The target, a bacterial type II toxin-antitoxin toxin of the RelE/ParE family: MYEVIFTRRARKAMSRYPRREYERVLQAIEGLAEDPRPAGARKMRGTGHLEERRIRVGRDYRVIYRIDDEAQDVLILEAGHRQGIY

The starting antibody Fv: VH: EVQLVESGPALVKPTQTLTLTCSFSGFSTSTNAVFLSWIRQPPGKALEWLALIQLPESSNYITYSSSLKTRLTISKDTSKSQVVLTMTNMDPVDTATYYCARAREHRLIETVAFDLWGRGTLVTVSS VL: QPVLTQPPSASGTPGQRVTISCSGSSSIIGGNIVSWYQQVPGTAPKLLIYGSDYERSGVPDRFSGSKSATSASLAISGLQSEDEADYYCAAPESPSTLTFVFGGGTKLTVL

Predicted starting complex, target first:
Amino acid sequence: MYEVIFTRRARKAMSRYPRREYERVLQAIEGLAEDPRPAGARKMRGTGHLEERRIRVGRDYRVIYRIDDEAQDVLILEAGHRQGIY
Amino acid sequence: EVQLVESGPALVKPTQTLTLTCSFSGFSTSTNAVFLSWIRQPPGKALEWLALIQLPESSNYITYSSSLKTRLTISKDTSKSQVVLTMTNMDPVDTATYYCARAREHRLIETVAFDLWGRGTLVTVSS
Amino acid sequence: QPVLTQPPSASGTPGQRVTISCSGSSSIIGGNIVSWYQQVPGTAPKLLIYGSDYERSGVPDRFSGSKSATSASLAISGLQSEDEADYYCAAPESPSTLTFVFGGGTKLTVL
């Protein structure tokens, strides 16, 4: 079972979610402790040698995280609302 | 279930050798990121780090407190899921609760921290 | 003198923000990640904080760390009665070897 670690920035961002979205995102993050590579987890490009992945939670939220299998750690880098840059 | 359990004598006479055993379970010992450590705390006083050993059987990495290293020996037997601390020439000032703790190297955040602790075992050194 | 120096005590009332300092040399504090441990009386220590920017799942987000060249700090916001405990900082003595020192501990009283 992996240990889940939050960056302060990601944790702070989650504290601003509506309660239902917070619980849904947190449940998805807690699932990463059991399976850090769930179906639909997408490997991010351009992150160097570290394994960085993204999962979607519902329509509007995404979680970006890194995996260390040797230490069995998952580091939550971002937990955020979809950016409207298009 | 992840556990660390300390065992050893509750009472030791001055000059005797203390032997403490930490029995561990519920986590992998095949990774180079995992260590066991001994830390003590005299009654009402601060924590004092004693020794650390890297758990994979293929590793020989061991460190000791510089002030106590001549009195300390740490060893492991991964087939028994045990780490053993030996401390020679015990003195009443060595009376303390002795903790076994797991340390992990967290590469993603570039630190080593004691993320799991046993309940500790009180060792009293008295004539 | 201990290598890492903490105030022996601190206090606050419920809801306040309290800061506990950990001072040391720039070679130890500045060069290493400082971790923080909580010890409720009669129990084993528990890891709270890996460093200034990282939080463990299962630890309330009102616990946070920060660091400068010679000092690290643990901040507790929204202080609660259950936060009454002893708090220790710890750091490696060197970035290249796994030898450790603990601070002297701070007894936090919630008034």

The site spans the target's strand residues Glu3 to Thr7, Arg66 to Asp68, Gln72, Asp73 and Leu75, its loop residues Glu70 and Ala71, and a helix bearing Arg8 and Arg11. Antibody residues are numbered sequentially along each chain and marked heavy-chain or light-chain; unmarked residues are the target's. All structures and binding effects here come from prediction, not experiment.

Q: What does light-chain Tyr50→Phe do?

A: It is predicted to be harmless, but is not kept. This framework position loses its hydrogen bond to Glu3, while the ring lies against Glu3 and Ile5. The hydroxyl seems dispensable.

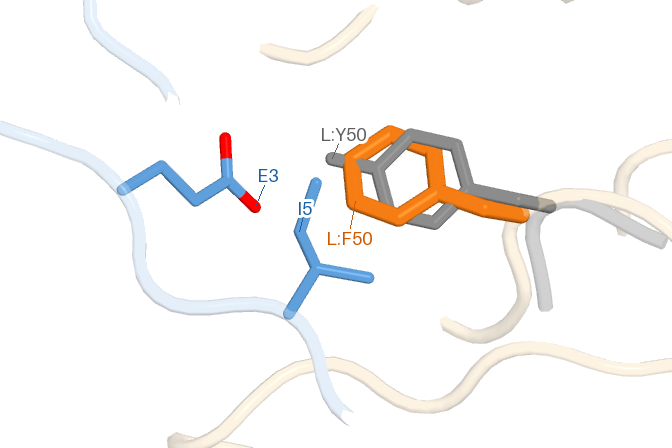
Light-chain Tyr50→Phe near Glu3 and Ile5, with the old side chain gray, the new one orange and target residues blue. Throughout, dashed lines are the polar contacts of just the one model drawn; the text counts only contacts that most of the models share.

Q: How do heavy-chain His106→Arg and Leu108→Phe fare with light-chain Ser52→Glu?

A: The design ranks lower. Originally, heavy-chain His106 hydrogen-bonds to Asp73, heavy-chain Leu108 nestles among Leu50, Arg66, Asp68 and Leu75, and the light-chain Ser52 backbone bonds to Arg8. The variant cannot be placed reliably, and no single change can be blamed.

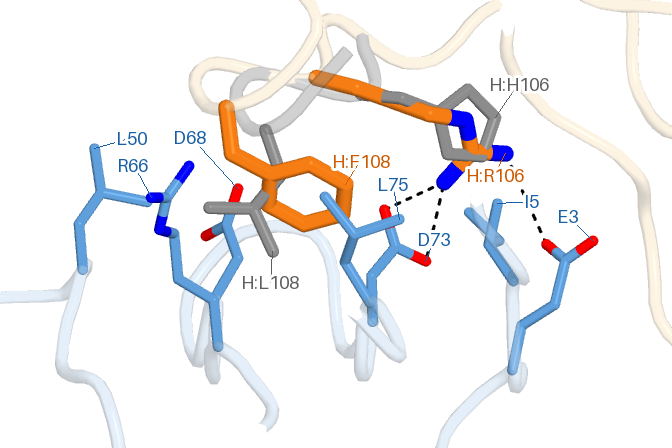
Heavy-chain Leu108→Phe and His106→Arg, with Arg66, Asp68, Asp73 and Leu75.

Q: What about heavy-chain His106→Ala alone?

A: The modelled interaction gets weaker. Alanine lacks the ring that lets this CDR-H3 residue touch and hydrogen-bond to Asp73. That loss may be the cause, though the new binding geometry is uncertain.

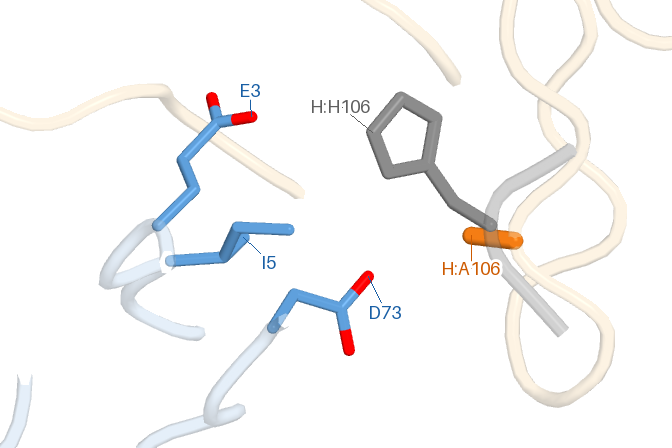
Heavy-chain His106→Ala, with Glu3, Ile5 and Asp73.

Q: What follows from heavy-chain Arg104→Phe and Asp115→Glu plus light-chain Tyr50→Asn?

A: The combination is computed to be unfavorable. Heavy-chain Arg104 forms salt bridges with Glu3 and Asp73, which phenylalanine cannot do. Heavy-chain 115 stays acidic, where it sat near Glu3, and light-chain 50 loses its ring. No dependable pose emerges to separate these effects.

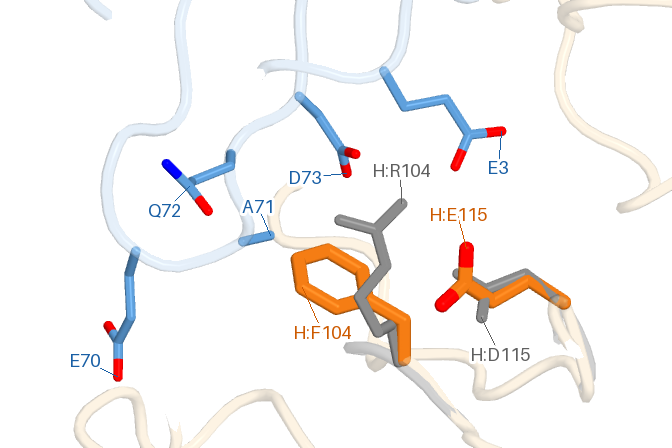
Heavy-chain Arg104→Phe and Asp115→Glu, laid onto the earlier design's pose, with Glu3, Ala71 and Asp73.

Q: How does light-chain Glu55→Tyr turn out?

A: It ranks far higher and becomes the working design. This CDR-L2 residue keeps its backbone bond with Phe6 and gives up a salt bridge to Arg11, but now lies against both Arg8 and Arg11. Aromatic rings pair well with arginine's flat, charged end, which may outweigh an exposed salt bridge.

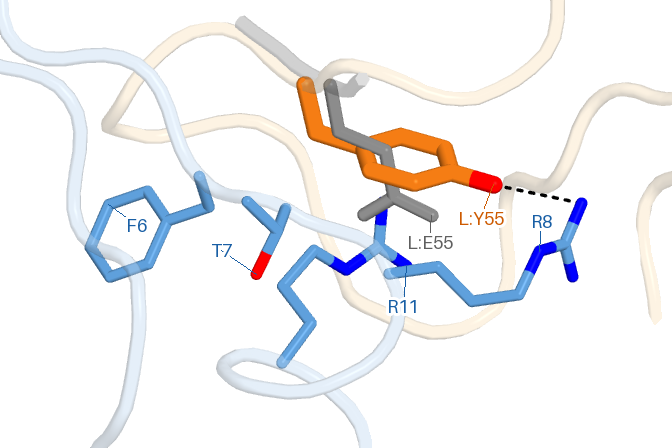
Light-chain Glu55→Tyr, with Phe6, Arg8 and Arg11.

Q: What comes of heavy-chain Thr29→Val, Thr31→Ser and Glu105→Lys?

A: Together they are predicted to be advantageous, and all join the working design. Heavy-chain 29 makes no lasting target contact, 31 keeps its hydrogen bond to the Glu70 backbone, and 105 still only grazes Ala71. These contacts do not explain the gain, though lysine might suit the acidic surroundings.

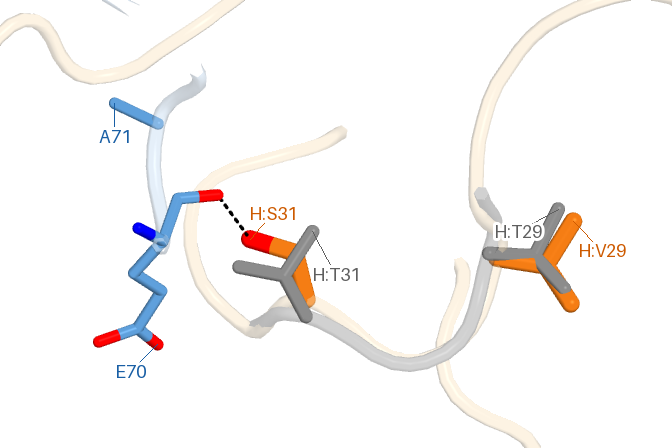
Heavy-chain Thr31→Ser and Thr29→Val, with Glu70 and Ala71.

Q: What is the effect of heavy-chain Arg107→Pro?

A: It is predicted to be harmful. Salt bridges to Asp68 and Glu70 give way to a faint touch on Asp68, and heavy-chain Arg104 loses its bridge to Asp73. Proline offers no hydrogen-bond donor and may also distort CDR-H3.

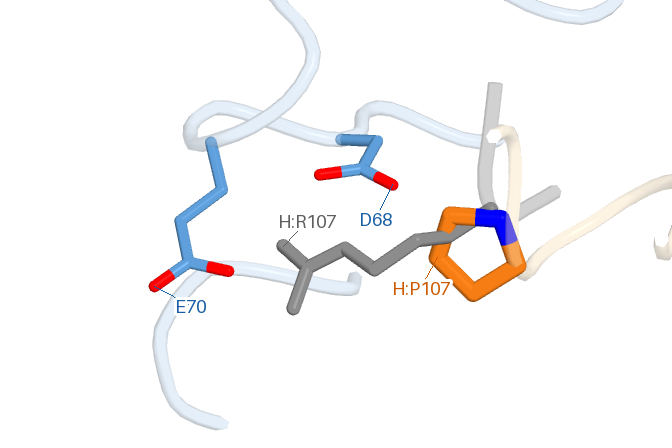
Heavy-chain Arg107→Pro, with Asp68 and Glu70.

Q: How does light-chain Tyr55→Leu compare?

A: It ranks lower. The backbone bond with Phe6 survives, but the packing against Arg8 and Arg11 goes, as do the bonds to Arg11 from the backbones of light-chain Pro60 and Phe63. Hydrophobic character alone appears insufficient.

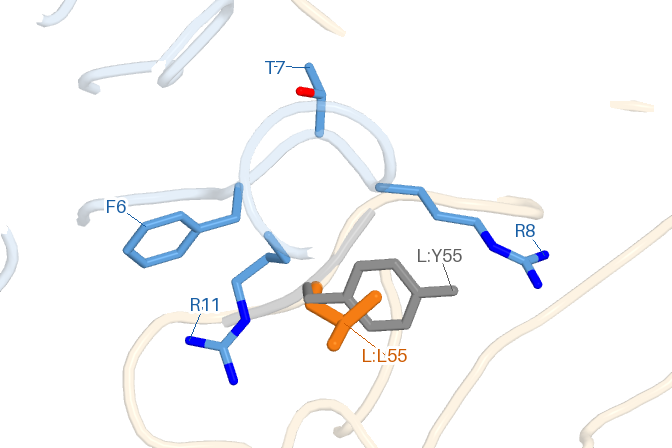
Light-chain Tyr55→Leu, with Phe6, Arg8 and Arg11.

Q: What happens with heavy-chain Ser31→Asp and Leu108→Phe plus light-chain Tyr54→Asn?

A: The modelled interaction gets much weaker. Heavy-chain Asp31 loses the hydrogen bond to Glu70 and sets one negative charge beside another. Light-chain Asn54 only skims Ile5, Thr7 and Leu75, which tyrosine covered. Heavy-chain Phe108 keeps leucine's contacts and adds Ile67. Repulsion and lost packing are plausible causes, but neither is isolated.

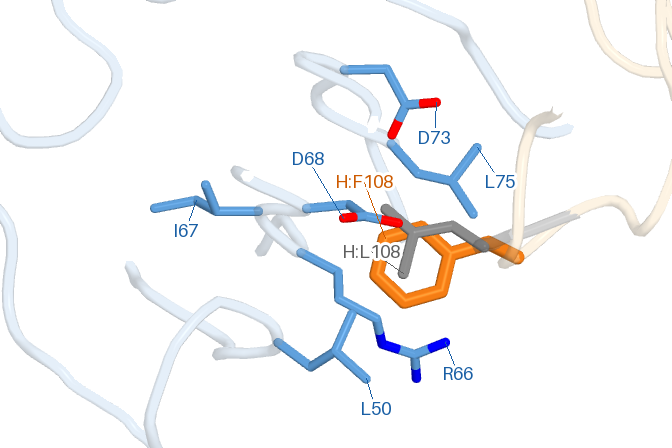
Heavy-chain Leu108→Phe, with Leu50, Arg66, Ile67, Asp68 and Leu75.

Q: And heavy-chain Ser31→Pro with light-chain Tyr54→Phe and Tyr55→Arg?

A: This set is computed to be strongly unfavorable. Heavy-chain Pro31 scarcely reaches Glu70, and light-chain Arg55 brings positive charge next to Arg11 while losing contact with Arg8. Light-chain Phe54 preserves tyrosine's packing, making it the least obvious suspect, although the changes cannot be judged separately.

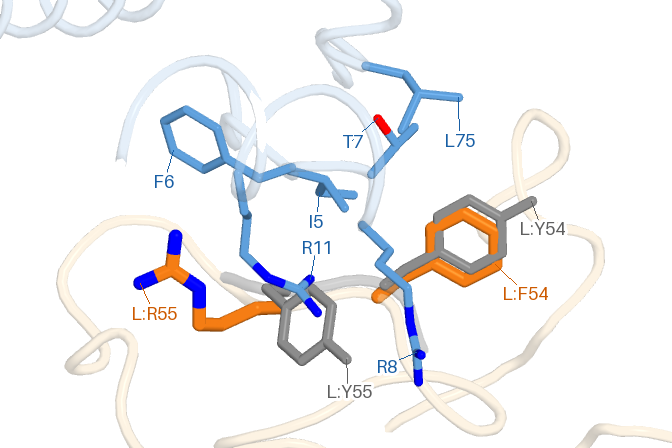
Light-chain Tyr55→Arg and Tyr54→Phe, with Ile5, Thr7, Arg8, Arg11 and Leu75.

Q: What does light-chain Tyr55→Lys do on its own?

A: It is predicted to be damaging. Lysine loses the Arg8 contact and puts its positive charge beside Arg11. That arginine gains a salt bridge with light-chain Asp53 but loses its bonds to light-chain Pro60 and Phe63. As with leucine, the missing ring probably matters, and repulsion may contribute.

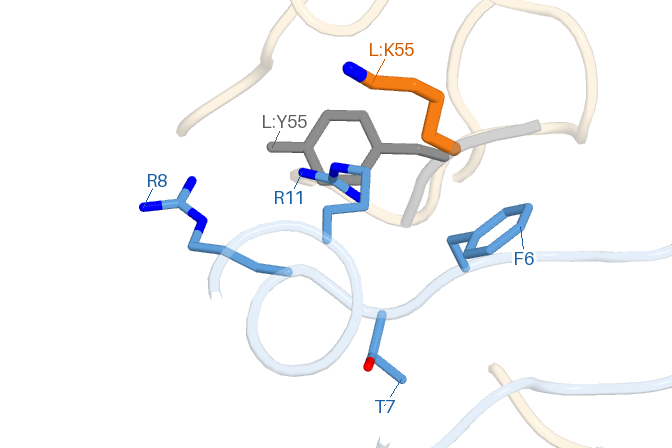
Light-chain Tyr55→Lys, with Phe6, Arg8 and Arg11.

Q: Where does light-chain Tyr50→Thr land?

A: It ranks far lower. The short threonine holds on to neither Glu3 nor Ile5, both of which tyrosine touched. Since phenylalanine was tolerated in the starting design, the ring's reach and bulk seem to be what counts.

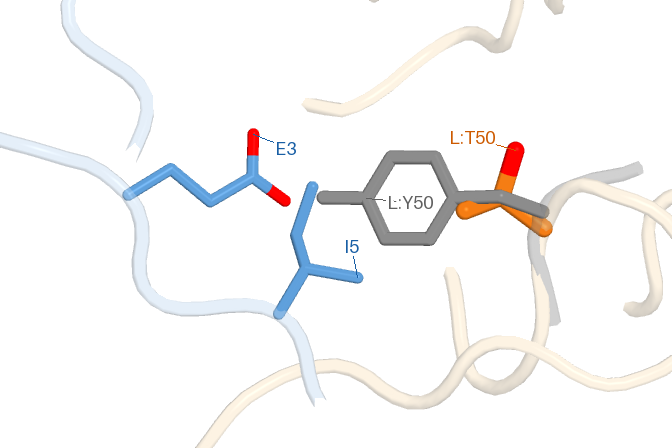
Light-chain Tyr50→Thr, with Glu3 and Ile5.

Q: What results from light-chain Pro92→Arg?

A: The modelled interaction gets stronger, and the change enters the working design. Neither residue at this CDR-L3 position has a persistent target contact. Elsewhere, heavy-chain Leu108 gains contact with Ile67 and light-chain Asp53 forms a backbone bond with Arg8, so the benefit may be indirect.

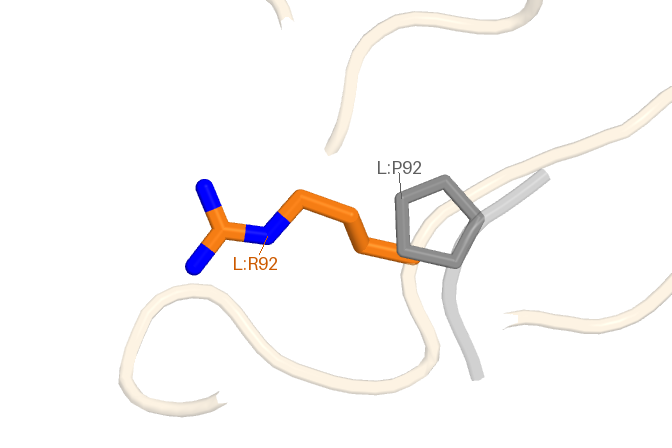
Light-chain Pro92→Arg, with no target residue close enough to draw.

Q: How about light-chain Gly31→Arg?

A: The ranking hardly moves, and the change is not kept. This CDR-L1 position stays clear of the target either way, while heavy-chain Ile109 loses contact with Ile5. Added positive charge is evidently not enough by itself.

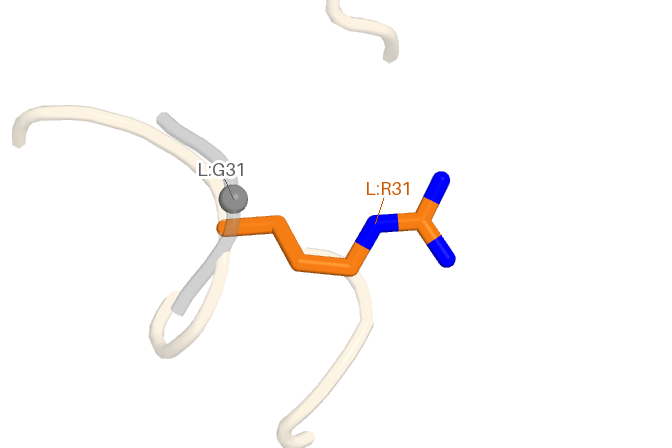
Light-chain Gly31→Arg, with no target residue close enough to draw.

Q: What is the outcome of light-chain Ser57→Thr?

A: It is predicted to be tolerated, leaving the working design as it is. Serine touches Val4 and pairs with it backbone to backbone; threonine instead bonds to the Val4 backbone through its side chain. The arrangements appear roughly equivalent.

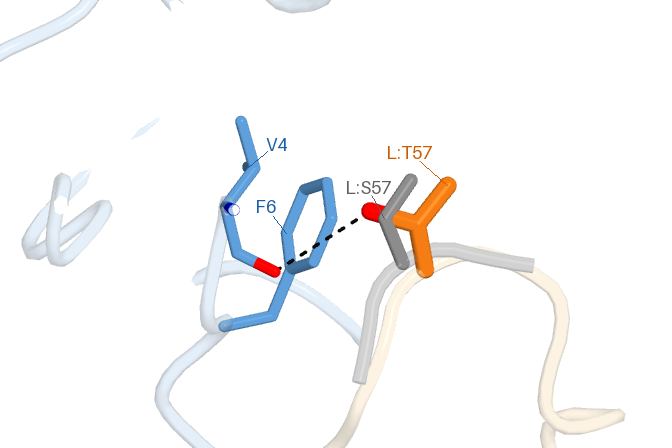
Light-chain Ser57→Thr, with Val4 and Phe6.

Q: How does heavy-chain Arg107→Asn fare?

A: It ranks about level and is not carried forward. A hydrogen bond to Asp68 replaces the salt bridge, and heavy-chain Arg104 gains a bond to the Gln72 backbone. Set beside the proline result, this suggests that a polar partner for Asp68 suffices, charged or not.

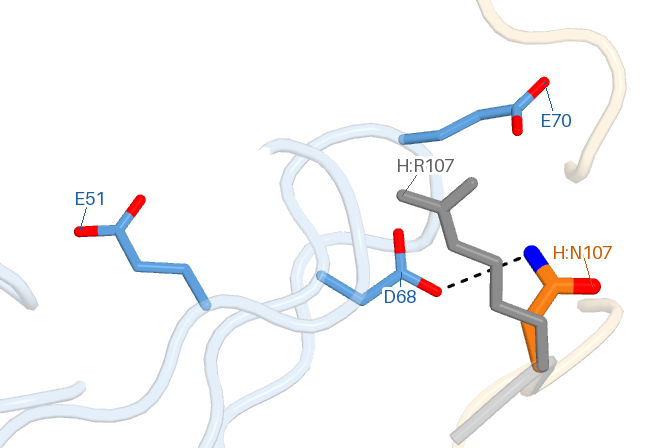
Heavy-chain Arg107→Asn, with Asp68 and Glu70.

Q: What does heavy-chain His106→Phe bring?

A: It is predicted to be very harmful. Phenylalanine touches Glu3 and Ile5 as well as Asp73, but cannot hydrogen-bond to that aspartate. Alanine lacks the same ability, so histidine's polar bond probably matters more than extra packing.

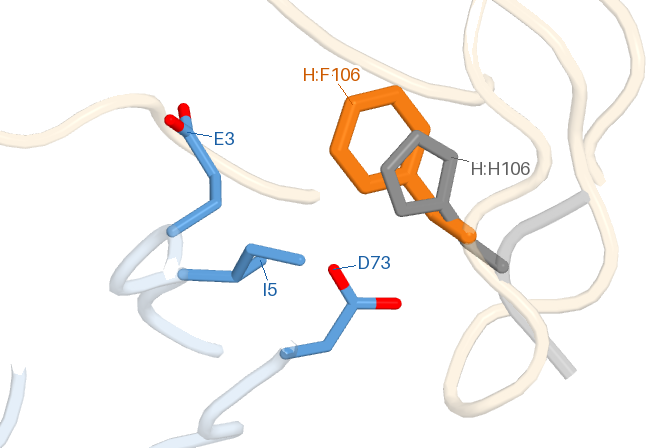
Heavy-chain His106→Phe, with Glu3, Ile5 and Asp73.

The best design overall carries heavy-chain Thr29→Val, Thr31→Ser and Glu105→Lys with light-chain Glu55→Tyr and Pro92→Arg. It ranks far above the start, with a confidently predicted interface.

Its sequence: VH: EVQLVESGPALVKPTQTLTLTCSFSGFSVSSNAVFLSWIRQPPGKALEWLALIQLPESSNYITYSSSLKTRLTISKDTSKSQVVLTMTNMDPVDTATYYCARARKHRLIETVAFDLWGRGTLVTVSS VL: QPVLTQPPSASGTPGQRVTISCSGSSSIIGGNIVSWYQQVPGTAPKLLIYGSDYYRSGVPDRFSGSKSATSASLAISGLQSEDEADYYCAARESPSTLTFVFGGGTKLTVL

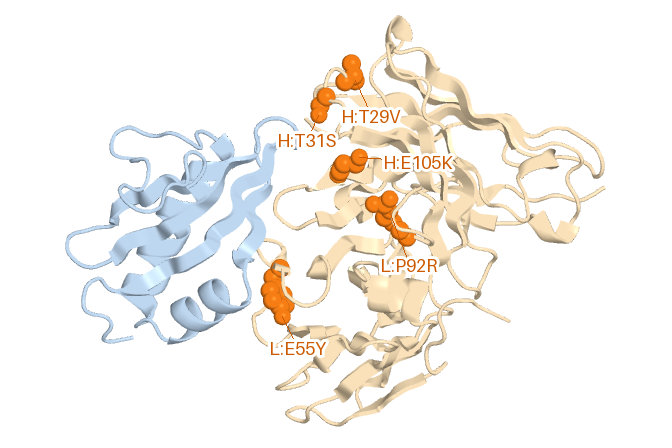
The final complex, with the target pale blue, the antibody pale orange and side chains that differ from the start as orange spheres.

Q: What does this target want from a binder?

A: The predictions favor an interface carried mainly by CDR-H3 and the region around CDR-L2. On the acidic side, they favor histidine at heavy-chain 106 for Asp73 and a hydrogen-bond donor, arginine or asparagine, at heavy-chain 107 for Asp68. Heavy-chain Arg104 bridges Glu3 and Asp73, and a small hydroxyl-bearing residue at heavy-chain 31 meets the Glu70 backbone, though neither position was changed alone.

Along the strands, the modelled complex uses aromatic rings at light-chain 50 and 54 and hydrophobic heavy-chain Leu108 and Ile109 to cover Ile5 and Leu75, with the CDR-L2 backbone bonded to Val4, Phe6 and Arg8. At the helix, the clearest preference is tyrosine at light-chain 55, against Arg8 and Arg11. Light-chain Arg92 is also favored, apparently indirectly.

The predictions argue against removing the ring at light-chain 50 or 55, placing positive charge at light-chain 55, putting proline at heavy-chain 107, and using a nonpolar residue at heavy-chain 106.